Researcher: An arginine projects from a helix of the target, a GatB/YqeY domain-containing protein from a Paceibacterota bacterium, and an 88-residue minibinder is modelled against the surface around it.

The target sequence is MSLQEQLMDEMKTAMKAKDLVRLNIIRLIRSEVKNFEIDHGLADDPTVEKLIKKMLNQQLDALEDFKKAGREDLINEAEAEIKVLKSYLPEQVSDQELEKFIQEFVNKSDLKDFGPLMGKITKELAAKADGSRVATMLKKVLAN

The starting binder is GRLLGLSVEEMLEYVRRTVENWKKKDPEPGKVMEKILEELEKAKSDEERLRFLEENKAKFEEELKRNPRAKAIFITMVEDFIDELRAR

Co-folded model of the target and the binder:
């Protein structure tokens, strides 16, 4: 079952449950996918995940702004929306799993420099770890 | 695409809830959505509802363009309603 099929099934469930937060997030995802498909054709699951990750990062930035402004109502709404967005992404690797993966990758690689290693590690992990987490851990591994 | 499999009354209730929510949170796009709901409820047939939505979708997009989040949510909802009406 594709991610787009999963989103439609969950939209029907959310309608019955009267879960407006999930409904609105699914509508936003479907809108982003539609915009992508106008120019690029059918979006596969990795593409939909990438669009969802972009939306998640935008909401995380907005949450920081709401916290600075002390807007408790907007904070609570953004946190609920972030939880829903995360539920459609692959489970994130733990810090232990990430460190182990990076250490093994560096140990097996002929590459020794941060930039080339960062590029390859980020491609291998895709949506399973945020780039800032990867960068922080890679710097730690390379520093001894 | 894909159909939700909802009756017209179920779709209208869904629109009502969306309108109520948006009126509380952001009255400007909420008023646009409310006008659309009023016309859908005044319509005498599903054919009239379909014609109304099809003829006015672009106008709704223009009226909502200053709030991209509201536009994305509401236009997706309008498109779902059009699809359900066409399938009847």
């Amino acid at each position: 079952m594709s991610l787009q099929e999963q989103l439609m099934d969950e939209m029907k469930t959310a309608m019955k449950a009267k879960d407006l937060v999930r409904l609105n997030i699914i509508r936003l995802i479907r809108s982003e996918v539609k915009n992508f498909e106008i120019d690029h054709g059918l979006a596969d699951d990795p593409t939909v995940e990438k669009l969802i990750k972009k939306m998640l990062n935008q909401q995380l930035d907005a949450l920081e702004d709401f916290k600075k402004a002390g807007r408790e109502d907007l904070i609570n709404e953004a946190e609920a929306e972030i939880k829903v967005l995360k539920s459609y992404l692959p489970e994130q690797v733990s810090d232990q799993e990430l460190e182990k993966f990076i250490q093994e990758f560096v140990n097996k690689s002929d590459l020794k420099d941060f930039g080339p290693l960062m590029g390859k590690i980020t491609k291998e992990l895709a949506a399973k770890a945020d780039g800032s987490r990867v960068a922080t851990m890679l710097k730690k591994v390379l520093a001894n | 695409g894909r159909l939700l499999g909802l009756s017209v009354e179920e779709m209208l209730e869904y629109v009502r809830r969306t309108v109520e929510n948006w009126k509380k949170k952001d009255p400007e796009p909420g008023k646009v959505m409310e006008k659309i709901l009023e016309e859908l409820e005044k319509a005498k047939s599903d054919e009239e509802r379909l014609r109304f939505l099809e003829e006015n979708k672009a106008k709704f997009e223009e009226e909502l363009k200053r709030n991209p989040r509201a536009k994305a949510i509401f236009i997706t909802m309008v498109e779902d309603f059009i699809d359900e009406l066409r399938a009847r």

How do they meet?

Modeller: All structures and outcomes here are computed, with no experiment behind them. That arginine is the target's R27. The binder's fourth helix lies along it and the target's L28, R30 and K34, while the binder's opening loop and first helix cover the target's M11, M15 and K18. Each candidate is compared with the reference, the best design so far.

Researcher: The binder's T76 rests against the target's R27 and R30. Does T76N hurt binding?

Modeller: No, it is predicted to help. N76 keeps that packing and adds hydrogen bonds to R27 and R30, including a backbone hydrogen bond with R27. A small amide probably suits this polar spot better than branched threonine. This candidate becomes the reference.

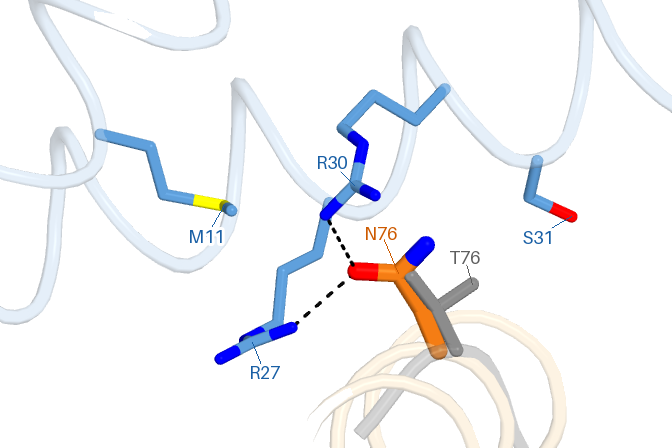
T76N beside the target's M11, R27, R30 and S31, with the old side chain gray, the new one orange and target residues blue. Each close-up shows one of several predicted models, with close polar atoms joined by dashes; only those that persist from model to model count as bonds in the text.

Researcher: The binder's D80 forms salt bridges with the target's R27 and R30. Would one anticipate weaker binding with D80E?

Modeller: Yes, much weaker binding is anticipated. E80 keeps the salt bridges and touches the target's M11. However, the binder's N76 loses its hydrogen bonds to R27, gaining one to the target's K34, and the binder's L4 leaves the target's M8. The longer acid seems to disturb its neighbours despite having the same charge.

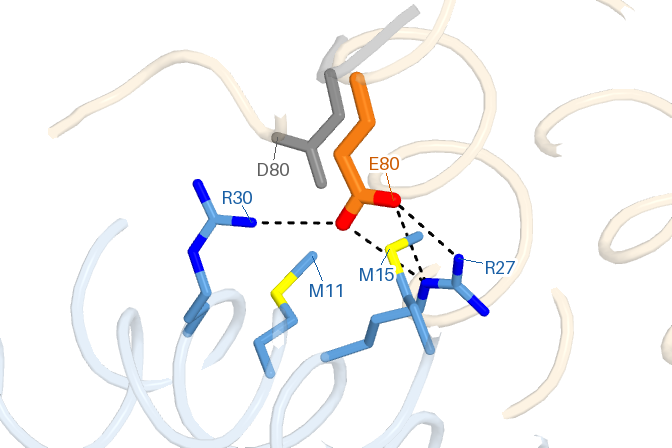
D80E with the target's M11, M15, R27 and R30.

Researcher: The binder's A72 only grazes the target's L28 and S31. Briefly, A72F and binding?

Modeller: The prediction is a severe impairment, with no reliable bound arrangement. There may be too little room between the helices for an aromatic ring.

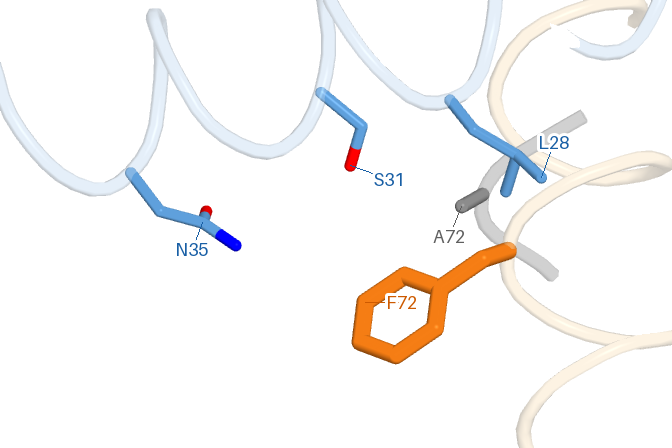
A72F with the target's L28, S31 and N35.

Researcher: Take A72V, at that same light contact with the target's L28 and S31. Does it bind more tightly or more loosely than the reference?

Modeller: Far more loosely, by prediction, even though V72 packs against L28. That contact does not explain the loss. Since both larger residues fare badly, I infer that the helices need to approach closely here, and A72 stays.

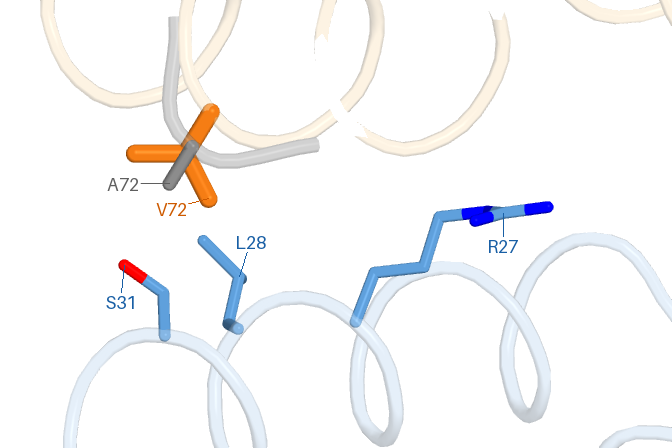
A72V with the target's R27, L28 and S31.

Researcher: The binder's R69 lies against the target's L28 and forms a salt bridge with its E81. Does R69L hurt binding?

Modeller: Yes, it is predicted to hurt badly, and the binder has no dependable placement. Leucine could offer a nonpolar surface to L28 but cannot pair with E81. Arginine probably suits the spot because its long stem and charged tip serve both purposes.

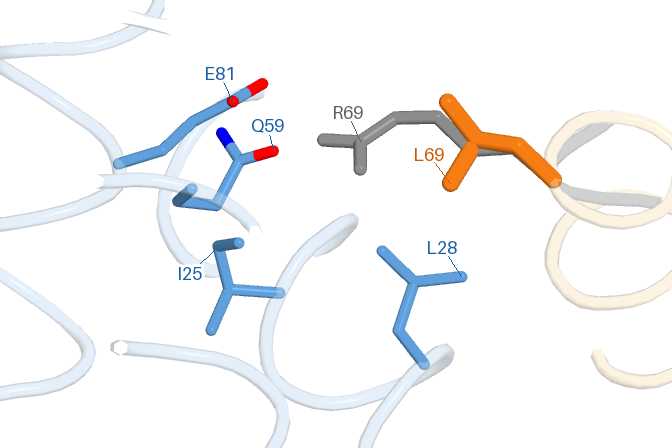
R69L with the target's I25, L28, Q59 and E81.

Researcher: The binder's N76 hydrogen-bonds to the target's R27 and R30. Would one expect N76K to bind less well?

Modeller: Yes, far weaker binding is expected, and the complex is too uncertain to read contacts from. Lysine would bring a long, positive side chain next to those arginines, so repulsion and crowding are both plausible.

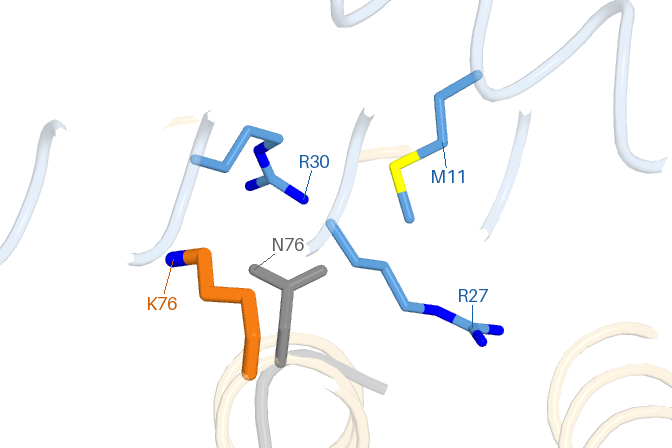
N76K with the target's M11, R27 and R30.

Researcher: On the binder, R2 pairs with the target's D9, R17 lies against the like-charged K18 of the target, and D80 pairs with the target's R27 and R30. What does R2N+R17W+D80A do to binding?

Modeller: It greatly impairs predicted binding, leaving no trustworthy model of the complex. Removing the charges at binder positions 2 and 80 could outweigh any relief of repulsion at 17, but these mutations cannot be judged separately.

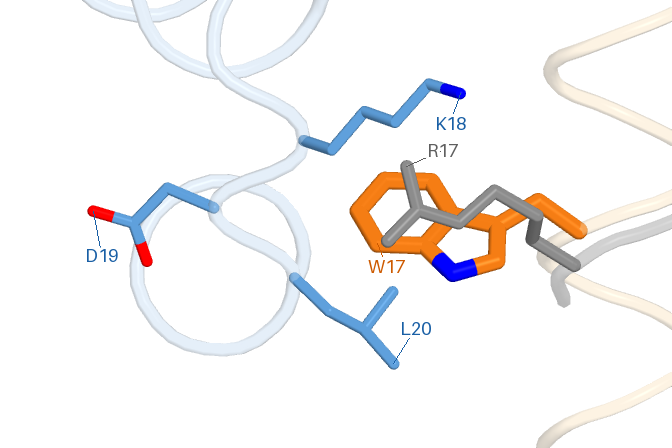
R17W, one of this candidate's mutations, with the target's K18, D19 and L20.

Researcher: The binder's R69 touches the target's L28 and E81, its I73 packs against the target's N24, R27 and L28, and its N76 bonds to the target's R27 and R30. Is R69E+I73R+N76H tighter or looser?

Modeller: Much looser in the prediction, without a settled binding position. The candidate would put an acid near E81, a positive charge near R27 and a ring in place of the amide. Any of these could contribute.

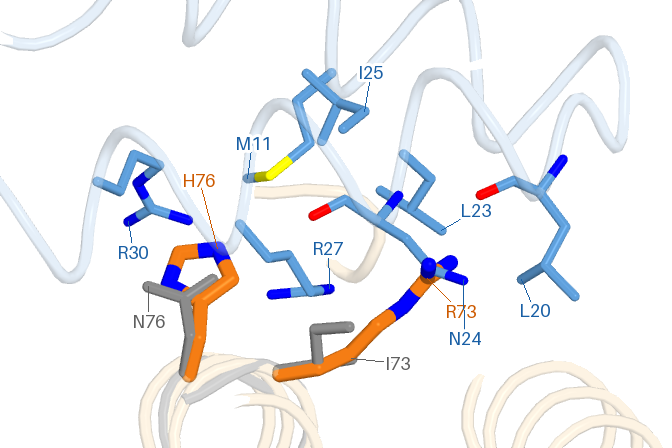
N76H and I73R, laid onto the earlier design's pose, with target residues including N24, R27 and R30.

Researcher: In the opening loop, the binder's L6 packs against the target's M15. Does L6H hurt binding?

Modeller: Yes, predicted binding is weaker. H6 still touches M15 and also reaches the target's K16, but the binder's L4 loses its packing on the target's K12. A polar ring is probably a poorer partner for methionine than a nonpolar side chain.

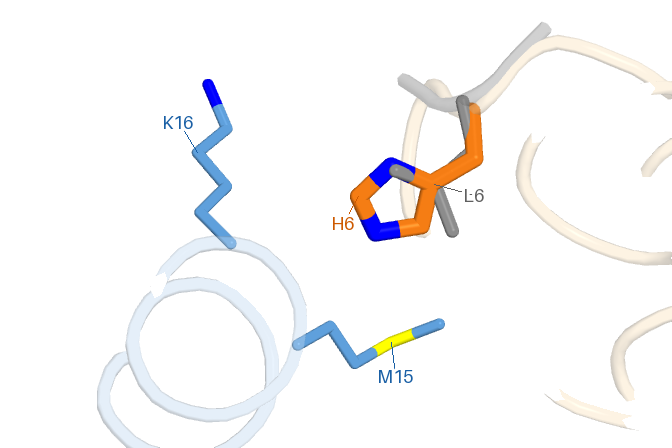
L6H with the target's M15 and K16.

Researcher: The binder's L3 has a backbone hydrogen bond with the target's K12, its R17 touches the target's K18, and its I73 sits on the target's N24, R27 and L28. Would one anticipate weaker binding from L3Q+R17Y+I73L?

Modeller: Yes, a large drop is anticipated. Q3 makes no lasting contact, Y17 packs against the target's K18 and L20, and L73 keeps isoleucine's partners. The binder's E13 gains a salt bridge to K18, while its N76 loses the backbone hydrogen bond with R27. The lost hydrogen bonds may matter, but no single mutation can be blamed.

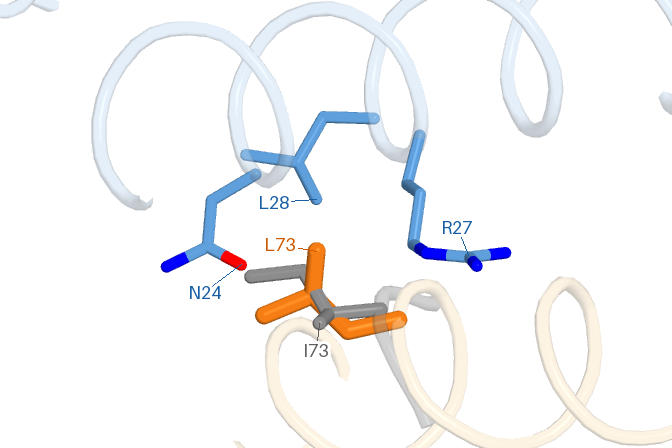
I73L, one of this candidate's mutations, with the target's N24, R27 and L28.

Researcher: Now N76H alone, replacing the binder's amide that bonds to the target's R27 and R30. Its effect on binding?

Modeller: A strong predicted impairment, with no convincing docked structure. Histidine can form hydrogen bonds, but its ring may not fit where the amide does. With threonine workable and lysine also poor, the position appears to need a small, neutral, polar residue.

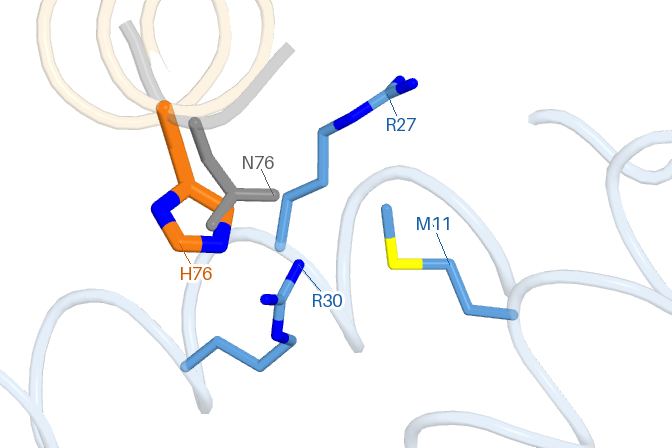
N76H with the target's M11, R27 and R30.

Researcher: The binder's L6 touches the target's M15, its R69 meets the target's L28 and E81, and its E79 forms a salt bridge with the target's K34. Does L6A+R69P+E79M bind more tightly or more loosely?

Modeller: Far more loosely, according to the prediction, which cannot place the binder with confidence. Alanine offers less packing surface, the charged partners of E81 and K34 disappear, and proline may distort the helix. Their individual shares are unknown.

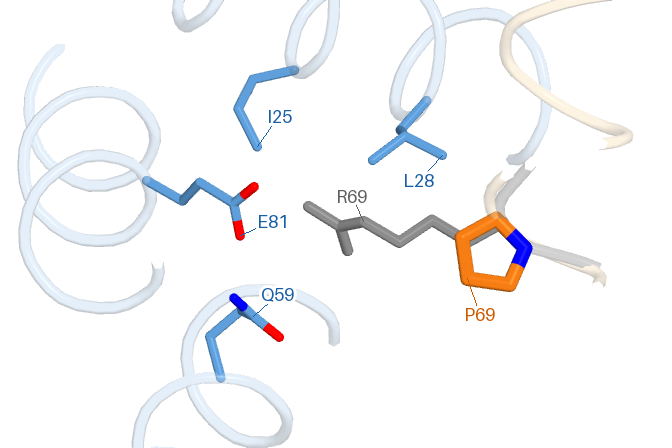
R69P, laid onto the earlier design's pose, with the target's I25, L28, Q59 and E81.

Researcher: The binder's R2 pairs with the target's D9, its I73 covers the target's N24, R27 and L28, and its D80 pairs with the target's R27 and R30. Does R2D+I73N+D80S hurt binding?

Modeller: Yes, it is predicted to hurt greatly, and no clear binding mode emerges. An acid would face D9, a polar residue would face L28, and the arginines would lose their counter-charge. Each is a possible cause.

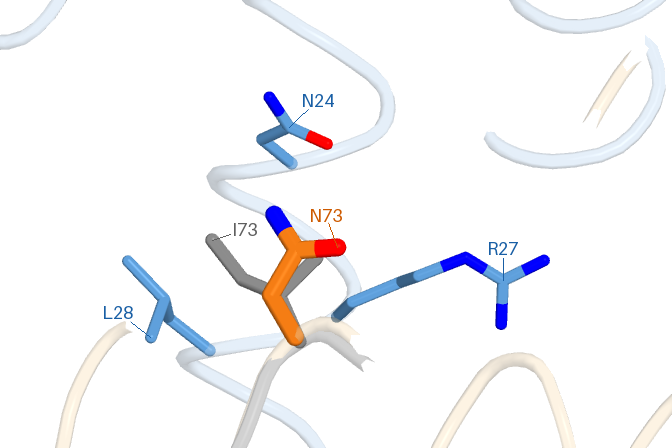
I73N, laid onto the earlier design's pose, with the target's N24, R27 and L28.

Researcher: The binder's E79 has that salt bridge to the target's K34. Would one expect E79R to bind less well?

Modeller: Yes, much poorer binding is expected, and the binder's position becomes uncertain. Reversing the charge probably turns attraction into repulsion on a stretch already made positive by the target's R30 and K34.

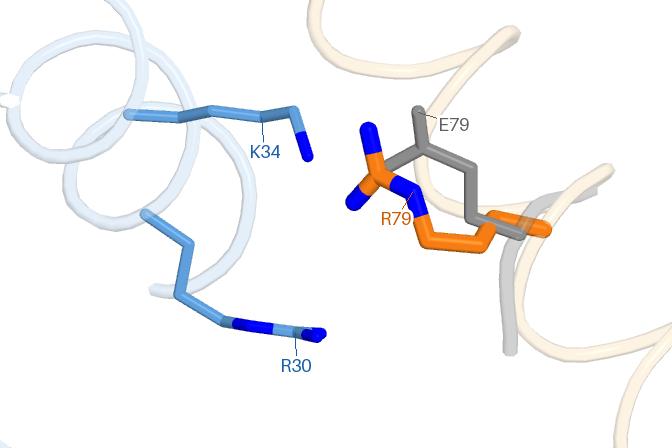
E79R with the target's R30 and K34.

Researcher: Briefly, D80W, replacing the binder's salt bridges to the target's R27 and R30?

Modeller: It sharply impairs predicted binding and gives no credible complex. Tryptophan is bulky and uncharged. Taken with the glutamate result, this suggests that both the negative charge and the short reach of aspartate matter.

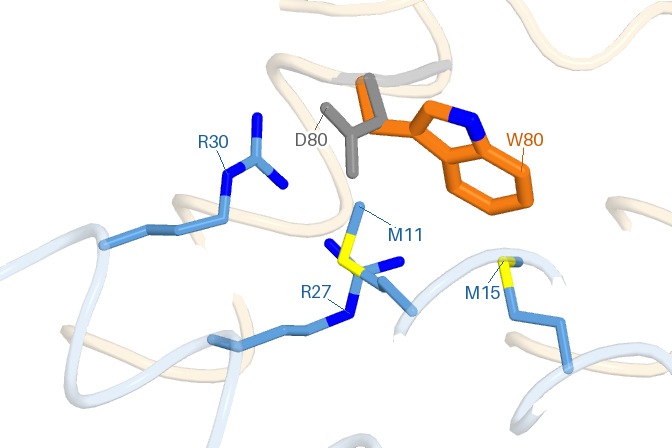
D80W, laid onto the earlier design's pose, with the target's M11, M15, R27 and R30.

Researcher: The binder's R17 packs against the target's K18, positive beside positive. Is R17M alone tighter or looser than the reference?

Modeller: Tighter, by prediction. M17 keeps the contact with K18 and adds the target's L20. It probably removes repulsion while offering a flexible, nonpolar surface. Tryptophan and tyrosine also remove the charge, but their candidates carry other mutations that could mask a benefit. The reference now holds T76N+R17M.

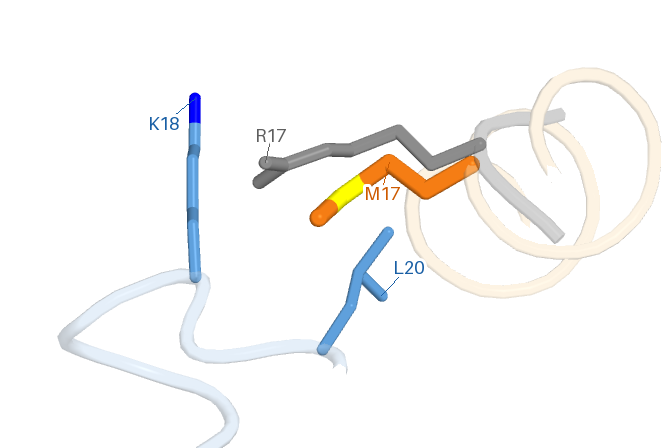
R17M with the target's K18 and L20.

Researcher: The binder's E13 just brushes the target's K18. Does E13D hurt binding?

Modeller: No, predicted binding is essentially unchanged. The shorter D13 has no persistent contact with the target, and there was probably little to lose. The reference keeps E13.

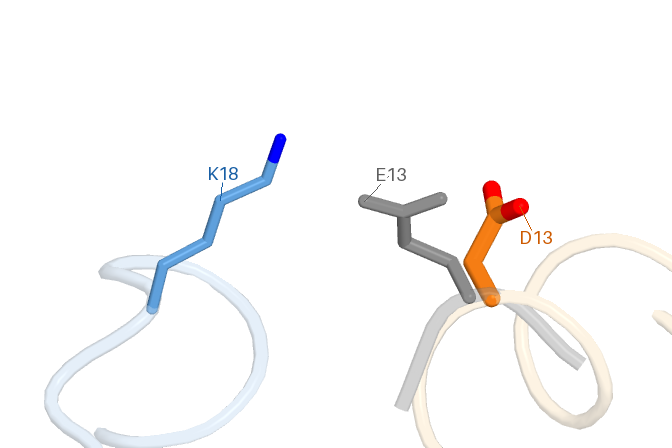
E13D with the target's K18.

Researcher: The binder's M77 packs against the target's R27. Would one anticipate weaker binding with M77I?

Modeller: Yes, weaker binding is anticipated. I77 still packs on R27, so the contacts offer no explanation. Branching next to the backbone might fit this helical position less well. M77 stays in the reference.

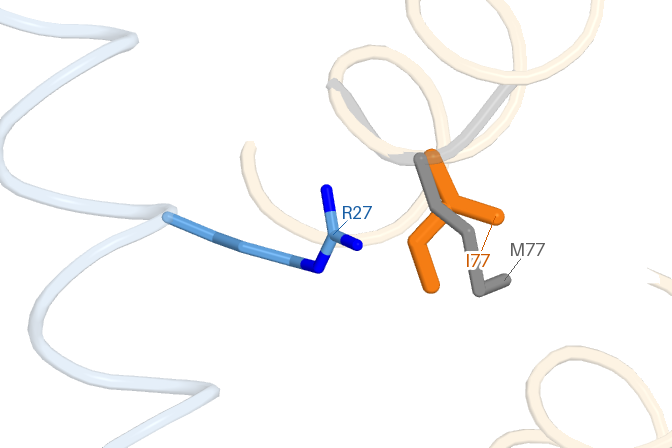
M77I with the target's R27.

Researcher: In the reference, the binder's L6 and Y14 both pack against the target's M15, with Y14 also hydrogen-bonding to its backbone, and the binder's M77 lies on the target's R27. What does L6F+Y14E+M77L do to binding?

Modeller: It improves predicted binding and becomes the reference. F6 spreads over the target's M11, K12 and M15. E14 packs against the target's L23 and R27 and forms a salt bridge with R27, which L77 still touches. The binder's E13 and M17 gain contact with M15, while its L4 leaves M15 and its N76 stops packing on the target's R30. Broader nonpolar cover and another acid beside R27 are plausible reasons, but no mutation is isolated.

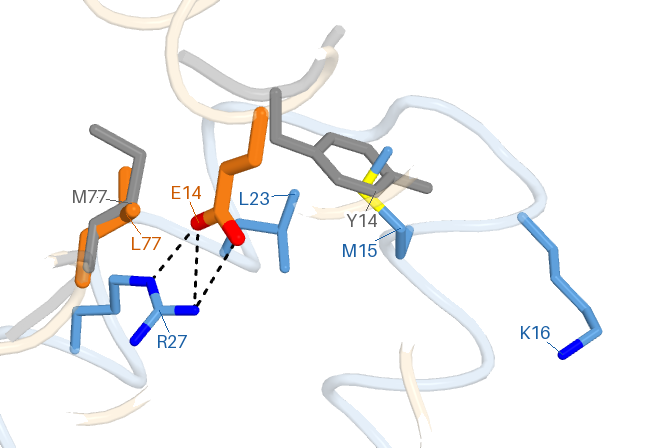
Y14E and M77L with the target's M15, K16, L23 and R27.

Researcher: Which design is best overall?

Modeller: The one carrying L6F+Y14E+R17M+T76N+M77L. It is predicted to bind far better than the start, with a confidently modelled interface.

Its sequence is GRLLGFSVEEMLEEVRMTVENWKKKDPEPGKVMEKILEELEKAKSDEERLRFLEENKAKFEEELKRNPRAKAIFINLVEDFIDELRAR

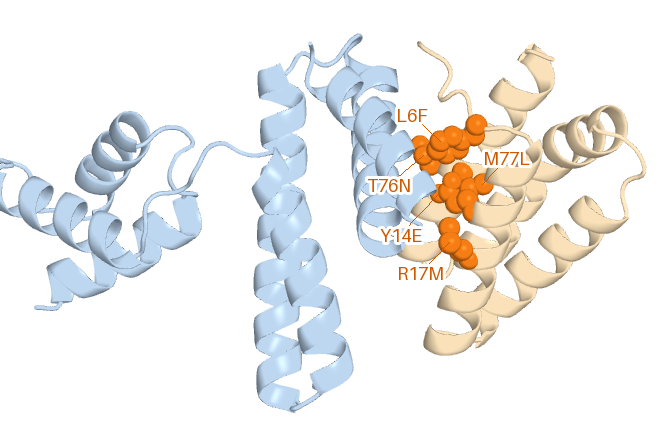
The whole final complex, with the target pale blue, the binder pale orange and the side chains that differ from the start as orange spheres.

Researcher: What does this target want from a binder?

Modeller: The predictions favor closely fitted polar partners for the target's R27, R30 and K34. On the binder, that means a small amide at 76, aspartate at 80 and an acid at 79. Arginine at 69 serves the target's L28 and E81, and alanine at 72 appears to let the helices sit close. The best design also retains I73 against the target's N24 and L28, and has E14 and L77 beside R27, though none of these is assessed alone.

Around the target's M11, M15 and L20, the predictions favor nonpolar cover: methionine at binder position 17 and, less certainly, phenylalanine at 6. They disfavor positive charge facing the target's basic residues, added bulk at binder positions 72 and 80, a long or ringed side chain at 76, loss of the arginine at 69, histidine at 6 and isoleucine at 77.